# Tuning a nanobody against hypoxanthine phosphoribosyltransferase

The target was hypoxanthine phosphoribosyltransferase from Bacteroidota.

Target sequence: MIKIKDKEFVPFISAEEIDIRLKALGAQISKDFKNDNPIIIGVLNGAFMFLSDLAKYLDIPTEISFMKVASYVGTDSKGEVTDLIGLESDLLNRRVIVVEDIIDTGLSMTHLLKTINTKNPKSVSVATLLYKPDALRYNVEVDYIGFEIENKFVVGYGLDYDGQGRNIPSIYQLK

Starting nanobody, numbered sequentially along the chain: QVQLQESGGGLVQAGGSLRLSCAASGNIYSFDTMGWYRQAPGKEREFVAAITEYGSTNYADSVKGRFTISRDNAKNTVYLQMNSLKPEDTAVYYCASIPRMYWGQGTQVTVSS

Computed backbone of the complex, before any changes:
């Protein structure tokens, strides 16, 4: 059991479970993208541990990149979003795999996919460590799923509660 | 609609062996990871072993070297060969499929001293 502020979390998915599942995902991605030299893009901060460990199981040439979605609100650009802090790779005609820590409603992924598609990639695939199918509200195709989970709050393995828990090497769920 | 049915549990003396089977039926995705978990009375369910569709395996430290997971894709069946059994291996053993986390009903393994 872990306490973060007023909330208690219990063990849910062990580091060993995560590792064997990532071997399976890595092998499947390596098969599906053989000879394609895909660009793998991790969405910060949450996907840092997932992508880092998944990359060890990608048995094909790849390019690894990260990005962070940012919002910009200014007097002349009210509501405008500056989406791609840190993305330095040219996506033109590339096969792209976007890697997230969790997809629940699909809203953030929908916005991210729109932005990535403005860069004219050859294809865009979505990989997520955690997927909440019962929370989904937007039409997002998820191509690679670590674990389907119930609509409960989780921390660890890159996911946080109020800035804490990202460095826990396994996944805990709210009690 | 995935159904998982465990079998092969029972009573065995310490140092003995058992082989658990898990028959899977229904709509199983081709790259599902299959696993074994166990739960002793008064404890949390814990990971034991898993095997990918590609044959890669992983084990909990407490069973490494004693247990072997395998699968027969033609029969949609996963096995757990348990050797050198100890009283602390006493638990209900569950088969599971990933990512959707379907569970079987469990099979009791009891290791007497």
């Amino acid at each position: 059991m872990i306490k973060i502020k007023d909330k208690e979390f219990v063990p849910f998915i062990s580091a060993e479970e995560i590792d064997i599942r990532l071997k399976a995902l890595g092998a499947q991605i390596s098969k599906d993208f053989k000879n394609d030299n895909p660009i793998i893009i991790g969405v910060l901060n949450g996907a840092f541990m997932f992508l880092s460990d998944l990359a060890k199981y990608l048995d094909i040439p790849t390019e690894i990149s990260f990005m962070k979605v940012a919002s910009y609100v200014g007097t002349d650009s009210k509501g405008e979003v500056t989406d791609l802090i840190g993305l330095e790779s040219d996506l033109l005609n590339r096969r792209v795999i976007v890697v997230e820590d969790i997809i629940d409603t699909g809203l953030s992924m929908t916005h991210l996919l729109k932005t990535i598609n403005t860069k004219n990639p050859k294809s865009v695939s979505v990989a997520t460590l955690l997927y909440k199918p019962d929370a989904l509200r937007y039409n997002v195709e998820v191509d690679y799923i670590g674990f389907e989970i119930e609509n409960k709050f989780v921390v660890g393995y890159g996911l946080d509660y109020d800035g804490q828990g990202r460095n826990i090497p396994s996944i805990y769920q709210l009690k | 609609q995935v159904q998982l049915q465990e079998s092969g549990g029972g009573l065995v003396q310490a140092g003995g062996s058992l082989r658990l089977s898990c028959a899977a039926s229904g709509n199983i995705y081709s790259f599902d990871t299959m696993g074994w978990y166990r739960q002793a009375p008064g404890k949390e369910r814990e990971f034991v072993a898993a095997i990918t569709e590609y044959g890669s395996t992983n084990y909990a430290d407490s069973v490494k070297g004693r247990f072997t997971i395998s699968r027969d894709n033609a029969k949609n069946t996963v096995y757990l060969q348990m050797n050198s059994l100890k009283p602390e291996d006493t638990a209900v053993y569950y088969c599971a499929s990933i990512p959707r986390m379907y569970w079987g009903q469990g099979t009791q393994v009891t290791v007497s001293s």

Every structure and binding effect below is a computed estimate, not a measurement.

## Step 1: T57G and R100N

The T57G/R100N variant was predicted to bind less tightly than the starting design. It loosened CDR2 with a glycine and removed a positive charge from CDR3. Neither design found a reliable position on the target, so contacts could not explain the drop.

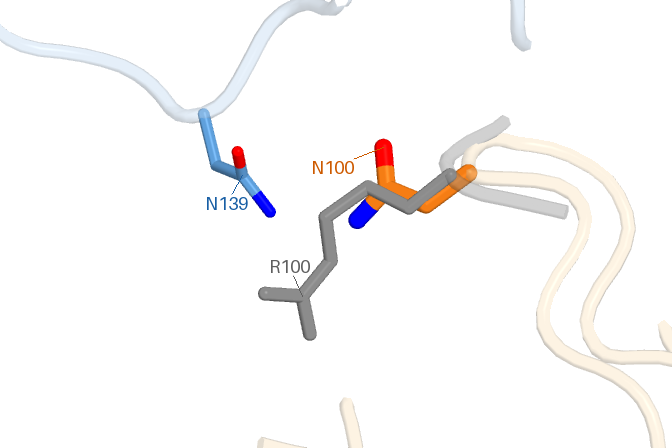
R100N near the target's Asn139, with the old binder overlaid on the new pose (old side chain gray, new one orange, target residues blue). Only one of the repeated predictions is pictured each time, with dashes for its possible hydrogen bonds; the description keeps to bonds found in a majority of the models.

## Step 2: F31I and Y54N

F31I and Y54N were predicted to disfavor binding. They removed aromatic rings from CDR1 and CDR2, and the binder's placement remained uncertain.

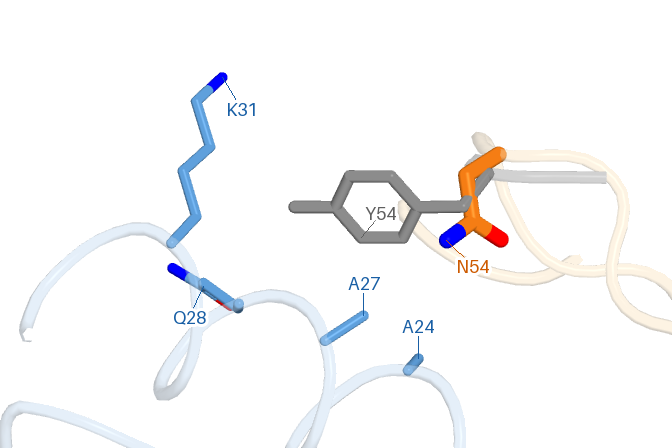
Y54N with the target's Ala24, Ala27, Gln28 and Lys31.

## Step 3: F31K and T33I

For F31K with T33I, the computed binding outlook was negative. Adding a charge and a larger hydrophobic side chain to CDR1 produced no trustworthy interface.

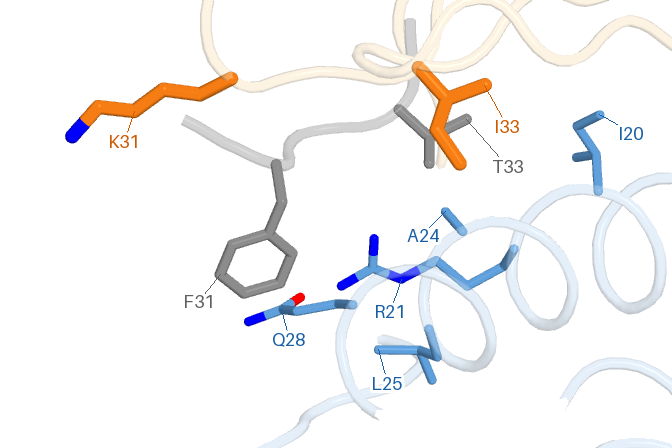
T33I and F31K with the target's Ile20, Arg21, Ala24, Leu25 and Gln28.

## Step 4: S56P and R100N

S56P and R100N sent predicted binding down. This pair put a rigid proline in CDR2 and again neutralized a CDR3 arginine, leaving no dependable pose to interpret.

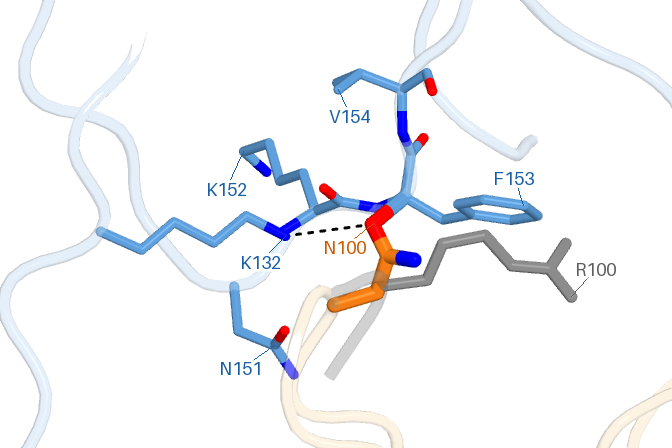
R100N near the target's Lys132 and Asn151 through Val154, with the old binder overlaid on the new pose.

## Step 5: A50N and T52N

The A50N/T52N variant was expected to bind less tightly than the starting design, which remained the current lead. Both CDR2 side chains became polar amides, and the docking stayed unresolved.

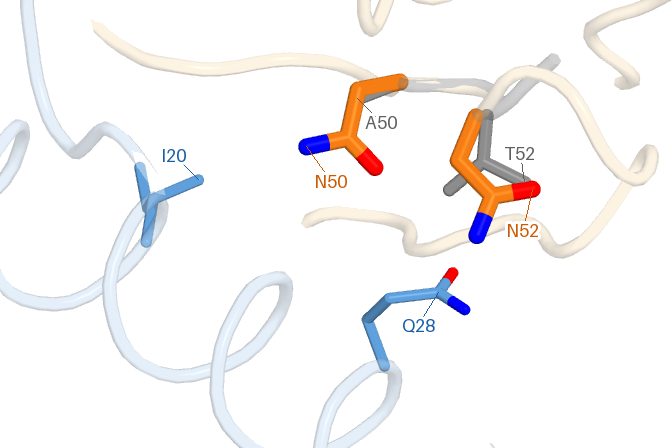
T52N and A50N with the target's Ile20 and Gln28, the old binder overlaid on the new pose.

## Step 6: T33V and M101R

T33V and M101R strongly favored predicted binding, and the variant became the current lead. The binder now had a definite position. In CDR1, Val33, which has a methyl where threonine has a hydroxyl, grazed Ile20, Arg21 and Ala24 on a target helix. In CDR3, Arg101 lay against the target's Glu148 and formed a salt bridge with it. A greasier contact and a complementary charge could both have helped, though their shares could not be separated.

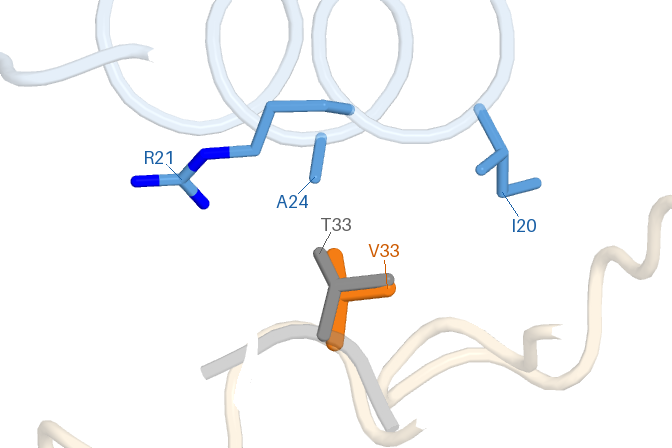
T33V with the target's Ile20, Arg21 and Ala24.

## Step 7: Y29D and Y59W

The computed outlook for Y29D with Y59W was positive, and both were carried forward. Position 29 in CDR1 made no lasting target contact as tyrosine or aspartate, and Trp59 in CDR2 only brushed the target's Glu16, as tyrosine had.

The visible changes were in CDR3. The binder's Pro99 gained packing against the target's Ile145. Its Arg100 left the target's Phe12, Ile13 and Glu17 for a salt bridge with Glu148, while Arg101 now paired with Glu17. How the substitutions might have prompted this exchange was unclear.

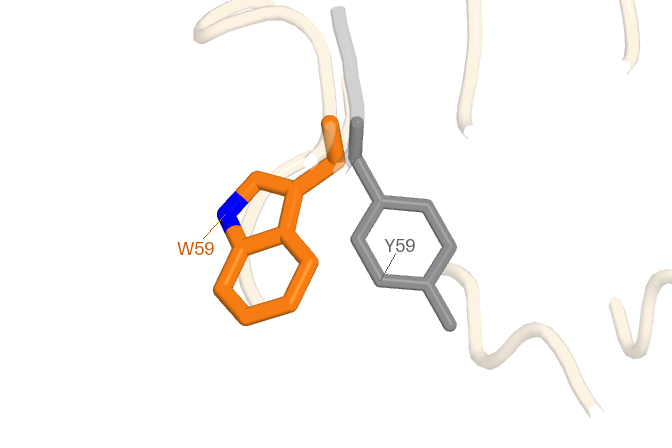
Y59W, with no target residue close enough to be drawn.

## Step 8: F31K and P99I

F31K and P99I sent predicted binding far below the current lead, and the pose became unreliable. The binder's Phe31 had rested on the target's Ala27, Gln28 and Lys31, with a backbone hydrogen bond to Arg21. Its Pro99 had fitted against the target's Arg21, Ile145 and Phe147, making a backbone-to-backbone hydrogen bond with Glu148. The new lysine may have been repelled by the target's Lys31, and losing proline may have relaxed the loop's shape.

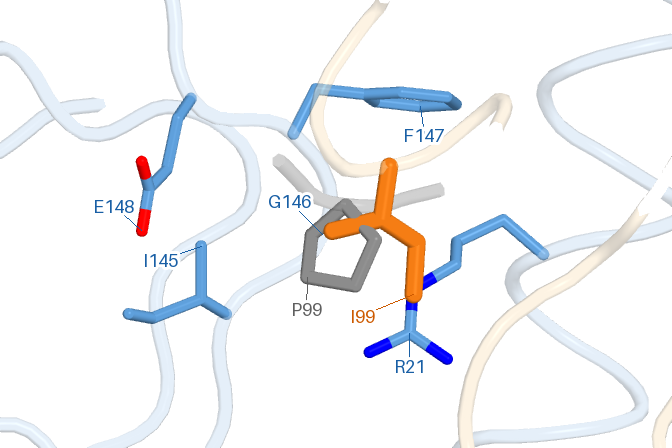
P99I with the target's Arg21 and Ile145 through Glu148.

## Step 9: V33E and P99W

The V33E/P99W variant was predicted to bind much less tightly than the current lead, with no convincing pose. The binder's Val33 had packed against the target's Ile20 and Arg21. Glutamate might pair with that arginine, but would press a charge against the isoleucine. Tryptophan may also have been too large for the space Pro99 had filled.

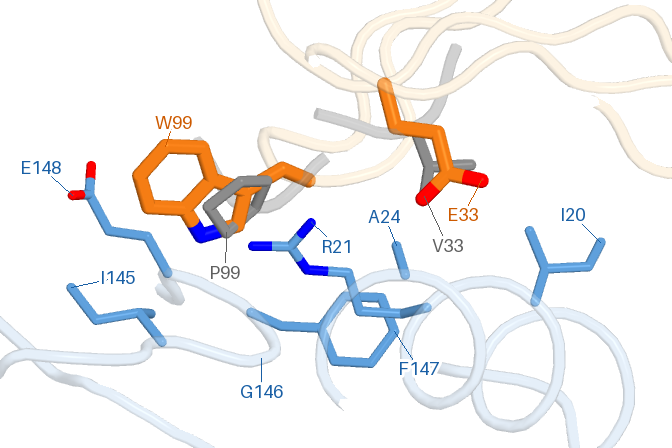
P99W and V33E with the target's Ile20, Arg21, Ala24 and Ile145 through Glu148.

## Step 10: V33T and I98G

V33T and I98G were predicted to disfavor binding heavily. The binder's Ile98, in CDR3, had leaned on the target's Arg21 and Phe147. Glycine removed that side chain, while threonine returned a hydroxyl to position 33. Less nonpolar surface around the target's Arg21 plausibly explained why the binder no longer settled into place.

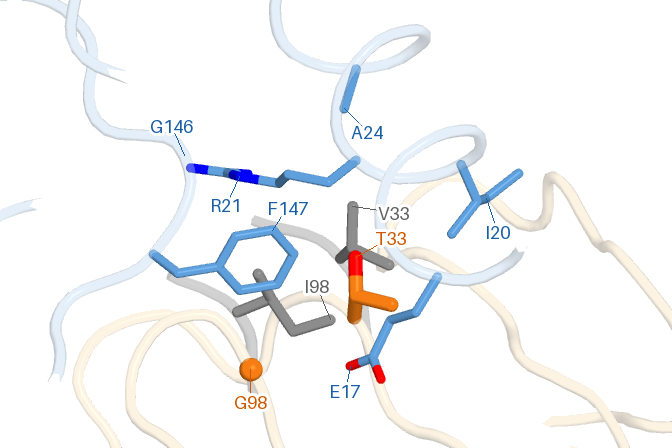
V33T and I98G with the target's Glu17, Ile20, Arg21, Ala24, Gly146 and Phe147.

## Step 11: F31N and P99N

For F31N with P99N, the computed outlook was strongly negative. The binder stayed docked, but Asn31 only skimmed the target's Arg21 and Gln28. Asn99 kept the backbone bond to the target's Glu148 and the contact with Arg21, yet lost Ile145 and Phe147. Other contacts shifted both ways. Small amides appeared to be poor replacements for the packing that the rings had supplied.

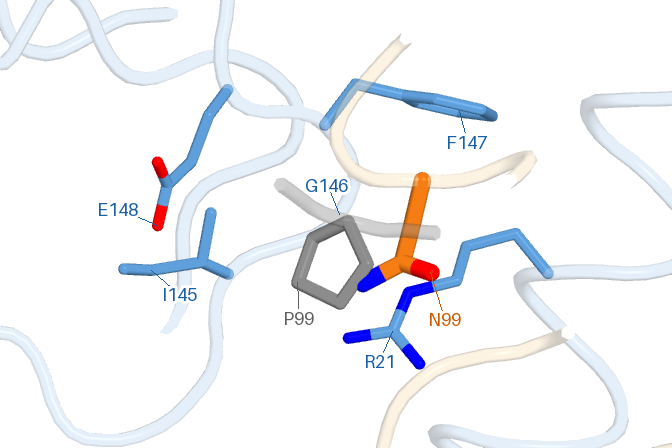
P99N with the target's Arg21 and Ile145 through Glu148.

## Step 12: W59Y and R101M

W59Y and R101M, both reversions, lowered predicted binding sharply. Tyr59 stayed at the fringe of the target's Glu16. Met101 lay against the target's Glu148 but could not replace arginine's salt bridge to Glu17. The binder's Arg100 swung back to that glutamate, abandoning Glu148. This suggested that both arginines were needed to satisfy both acids, although position 59 could also have contributed.

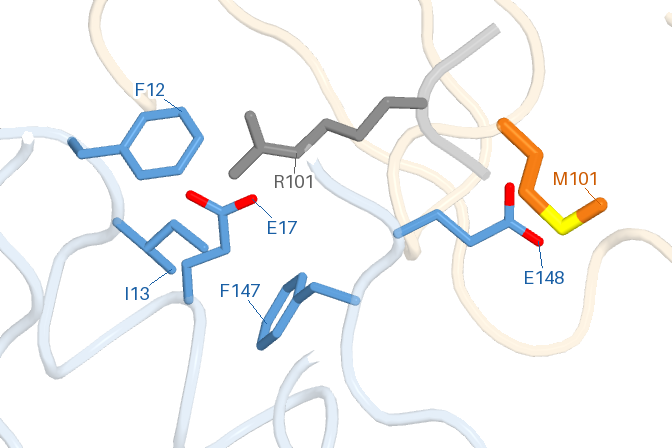
R101M with the target's Phe12, Ile13, Glu17, Phe147 and Glu148.

## Step 13: I98Y and R100N

The I98Y/R100N variant was expected to bind far less tightly than the current lead, and its placement was uncertain. Asparagine could not maintain Arg100's salt bridge with the target's Glu148, and tyrosine may have crowded the target's Arg21 and Phe147, where Ile98 had fitted.

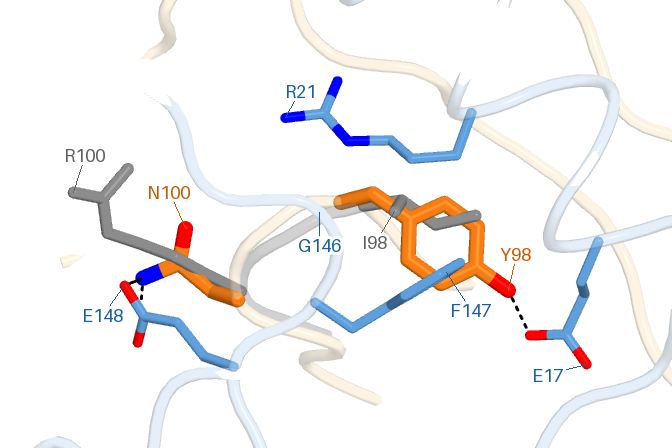
I98Y and R100N with the target's Glu17, Arg21 and Gly146 through Glu148.

## Step 14: P99N and R101Q

P99N and R101Q strongly disfavored predicted binding. Asn99 again lost the target's Ile145 and Phe147. Neutral Gln101 gave up the salt bridge to the target's Glu17 and made only glancing contact with Phe12, Phe147 and Glu148. CDR2 picked up new contacts along the target helix, apparently too little to compensate.

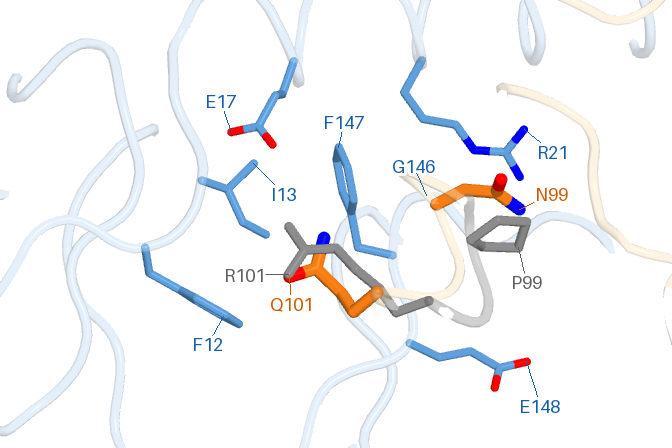
P99N and R101Q with the target's Phe12, Ile13, Glu17, Arg21 and Gly146 through Glu148.

## Step 15: T52V and R100V

The computed outlook for T52V with R100V was sharply negative. In CDR2, Val52 kept threonine's contact with the target's Ile20 and added Ala24, though the binder's Val33 slipped off the target's Arg21. Val100 still touched the target's Glu148 but had no charge to pair with it. The missing salt bridge seemed the likelier cause, although neither substitution was tried alone.

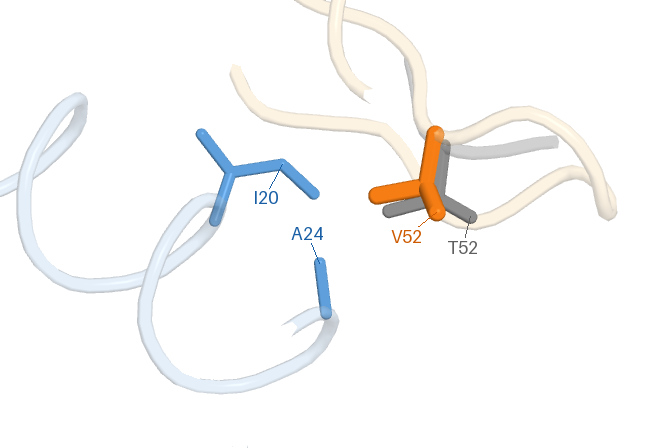
T52V with the target's Ile20 and Ala24.

## Step 16: F31Y and I98T

F31Y and I98T raised predicted binding above the current lead, and both were kept. Tyr31 preserved the packing on the target's Ala27, Gln28 and Lys31 and the backbone bond to Arg21. Thr98, branched like isoleucine, still touched the target's Arg21 and Phe147. The hydroxyls may have suited these partly polar surroundings, but the unchanged contacts did not account for the gain.

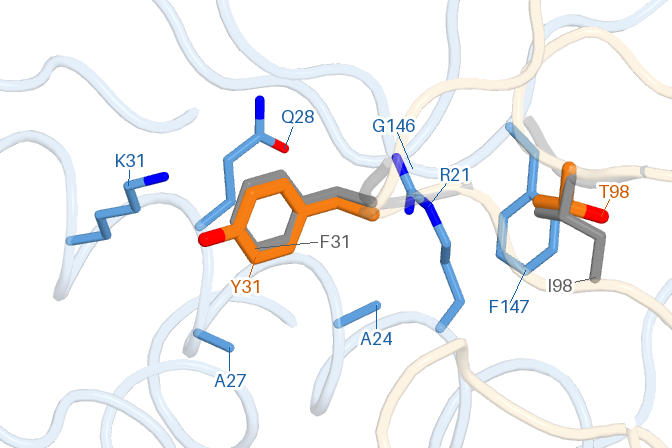
F31Y and I98T with the target's Arg21, Ala24, Ala27, Gln28, Lys31, Gly146 and Phe147.

## What this target wants

The best design carried Y29D, F31Y, T33V, Y59W, I98T and M101R. It had a confidently modelled interface and was predicted to bind far better than the start.

Final sequence: QVQLQESGGGLVQAGGSLRLSCAASGNIDSYDVMGWYRQAPGKEREFVAAITEYGSTNWADSVKGRFTISRDNAKNTVYLQMNSLKPEDTAVYYCASTPRRYWGQGTQVTVSS

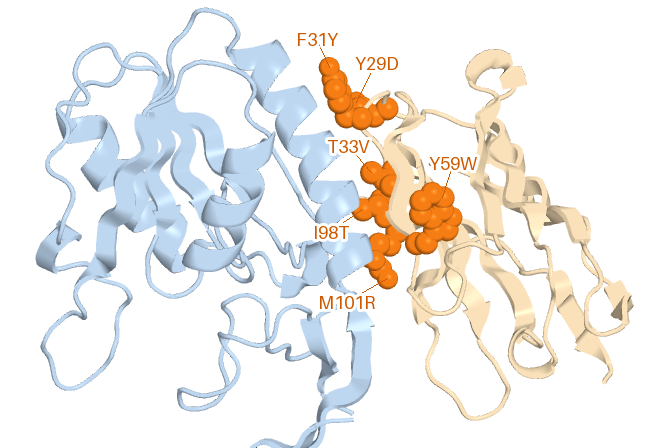
The whole final complex, with the target pale blue, the binder pale orange and the side chains that differ from the start as orange spheres.

Because substitutions came in pairs, preferences at single positions remain inferences. In CDR3, the predictions favored arginines at 100 and 101 to meet the target's Glu148 and Glu17, proline at 99 against its Arg21 and Ile145, and a compact, branched side chain at 98 against its Arg21 and Phe147. In CDR1, they favored an aromatic ring at 31 along the target helix and valine at 33 beside its Ile20.

The binder's Ala50, Thr52 and Asn58 also covered the target's Ile20. From the framework, Tyr37 hydrogen-bonded to the target's Glu17, Phe47 rested on its Glu16 and Glu17, and Glu44 touched its Val10. The binder's Asp61 sat near the like-charged target Glu16, a possible liability that went untested.

The predictions argued against neutralizing either CDR3 arginine, replacing Pro99, dropping the ring at 31, putting glutamate or threonine at 33, or making position 98 as small as glycine or as bulky as tyrosine.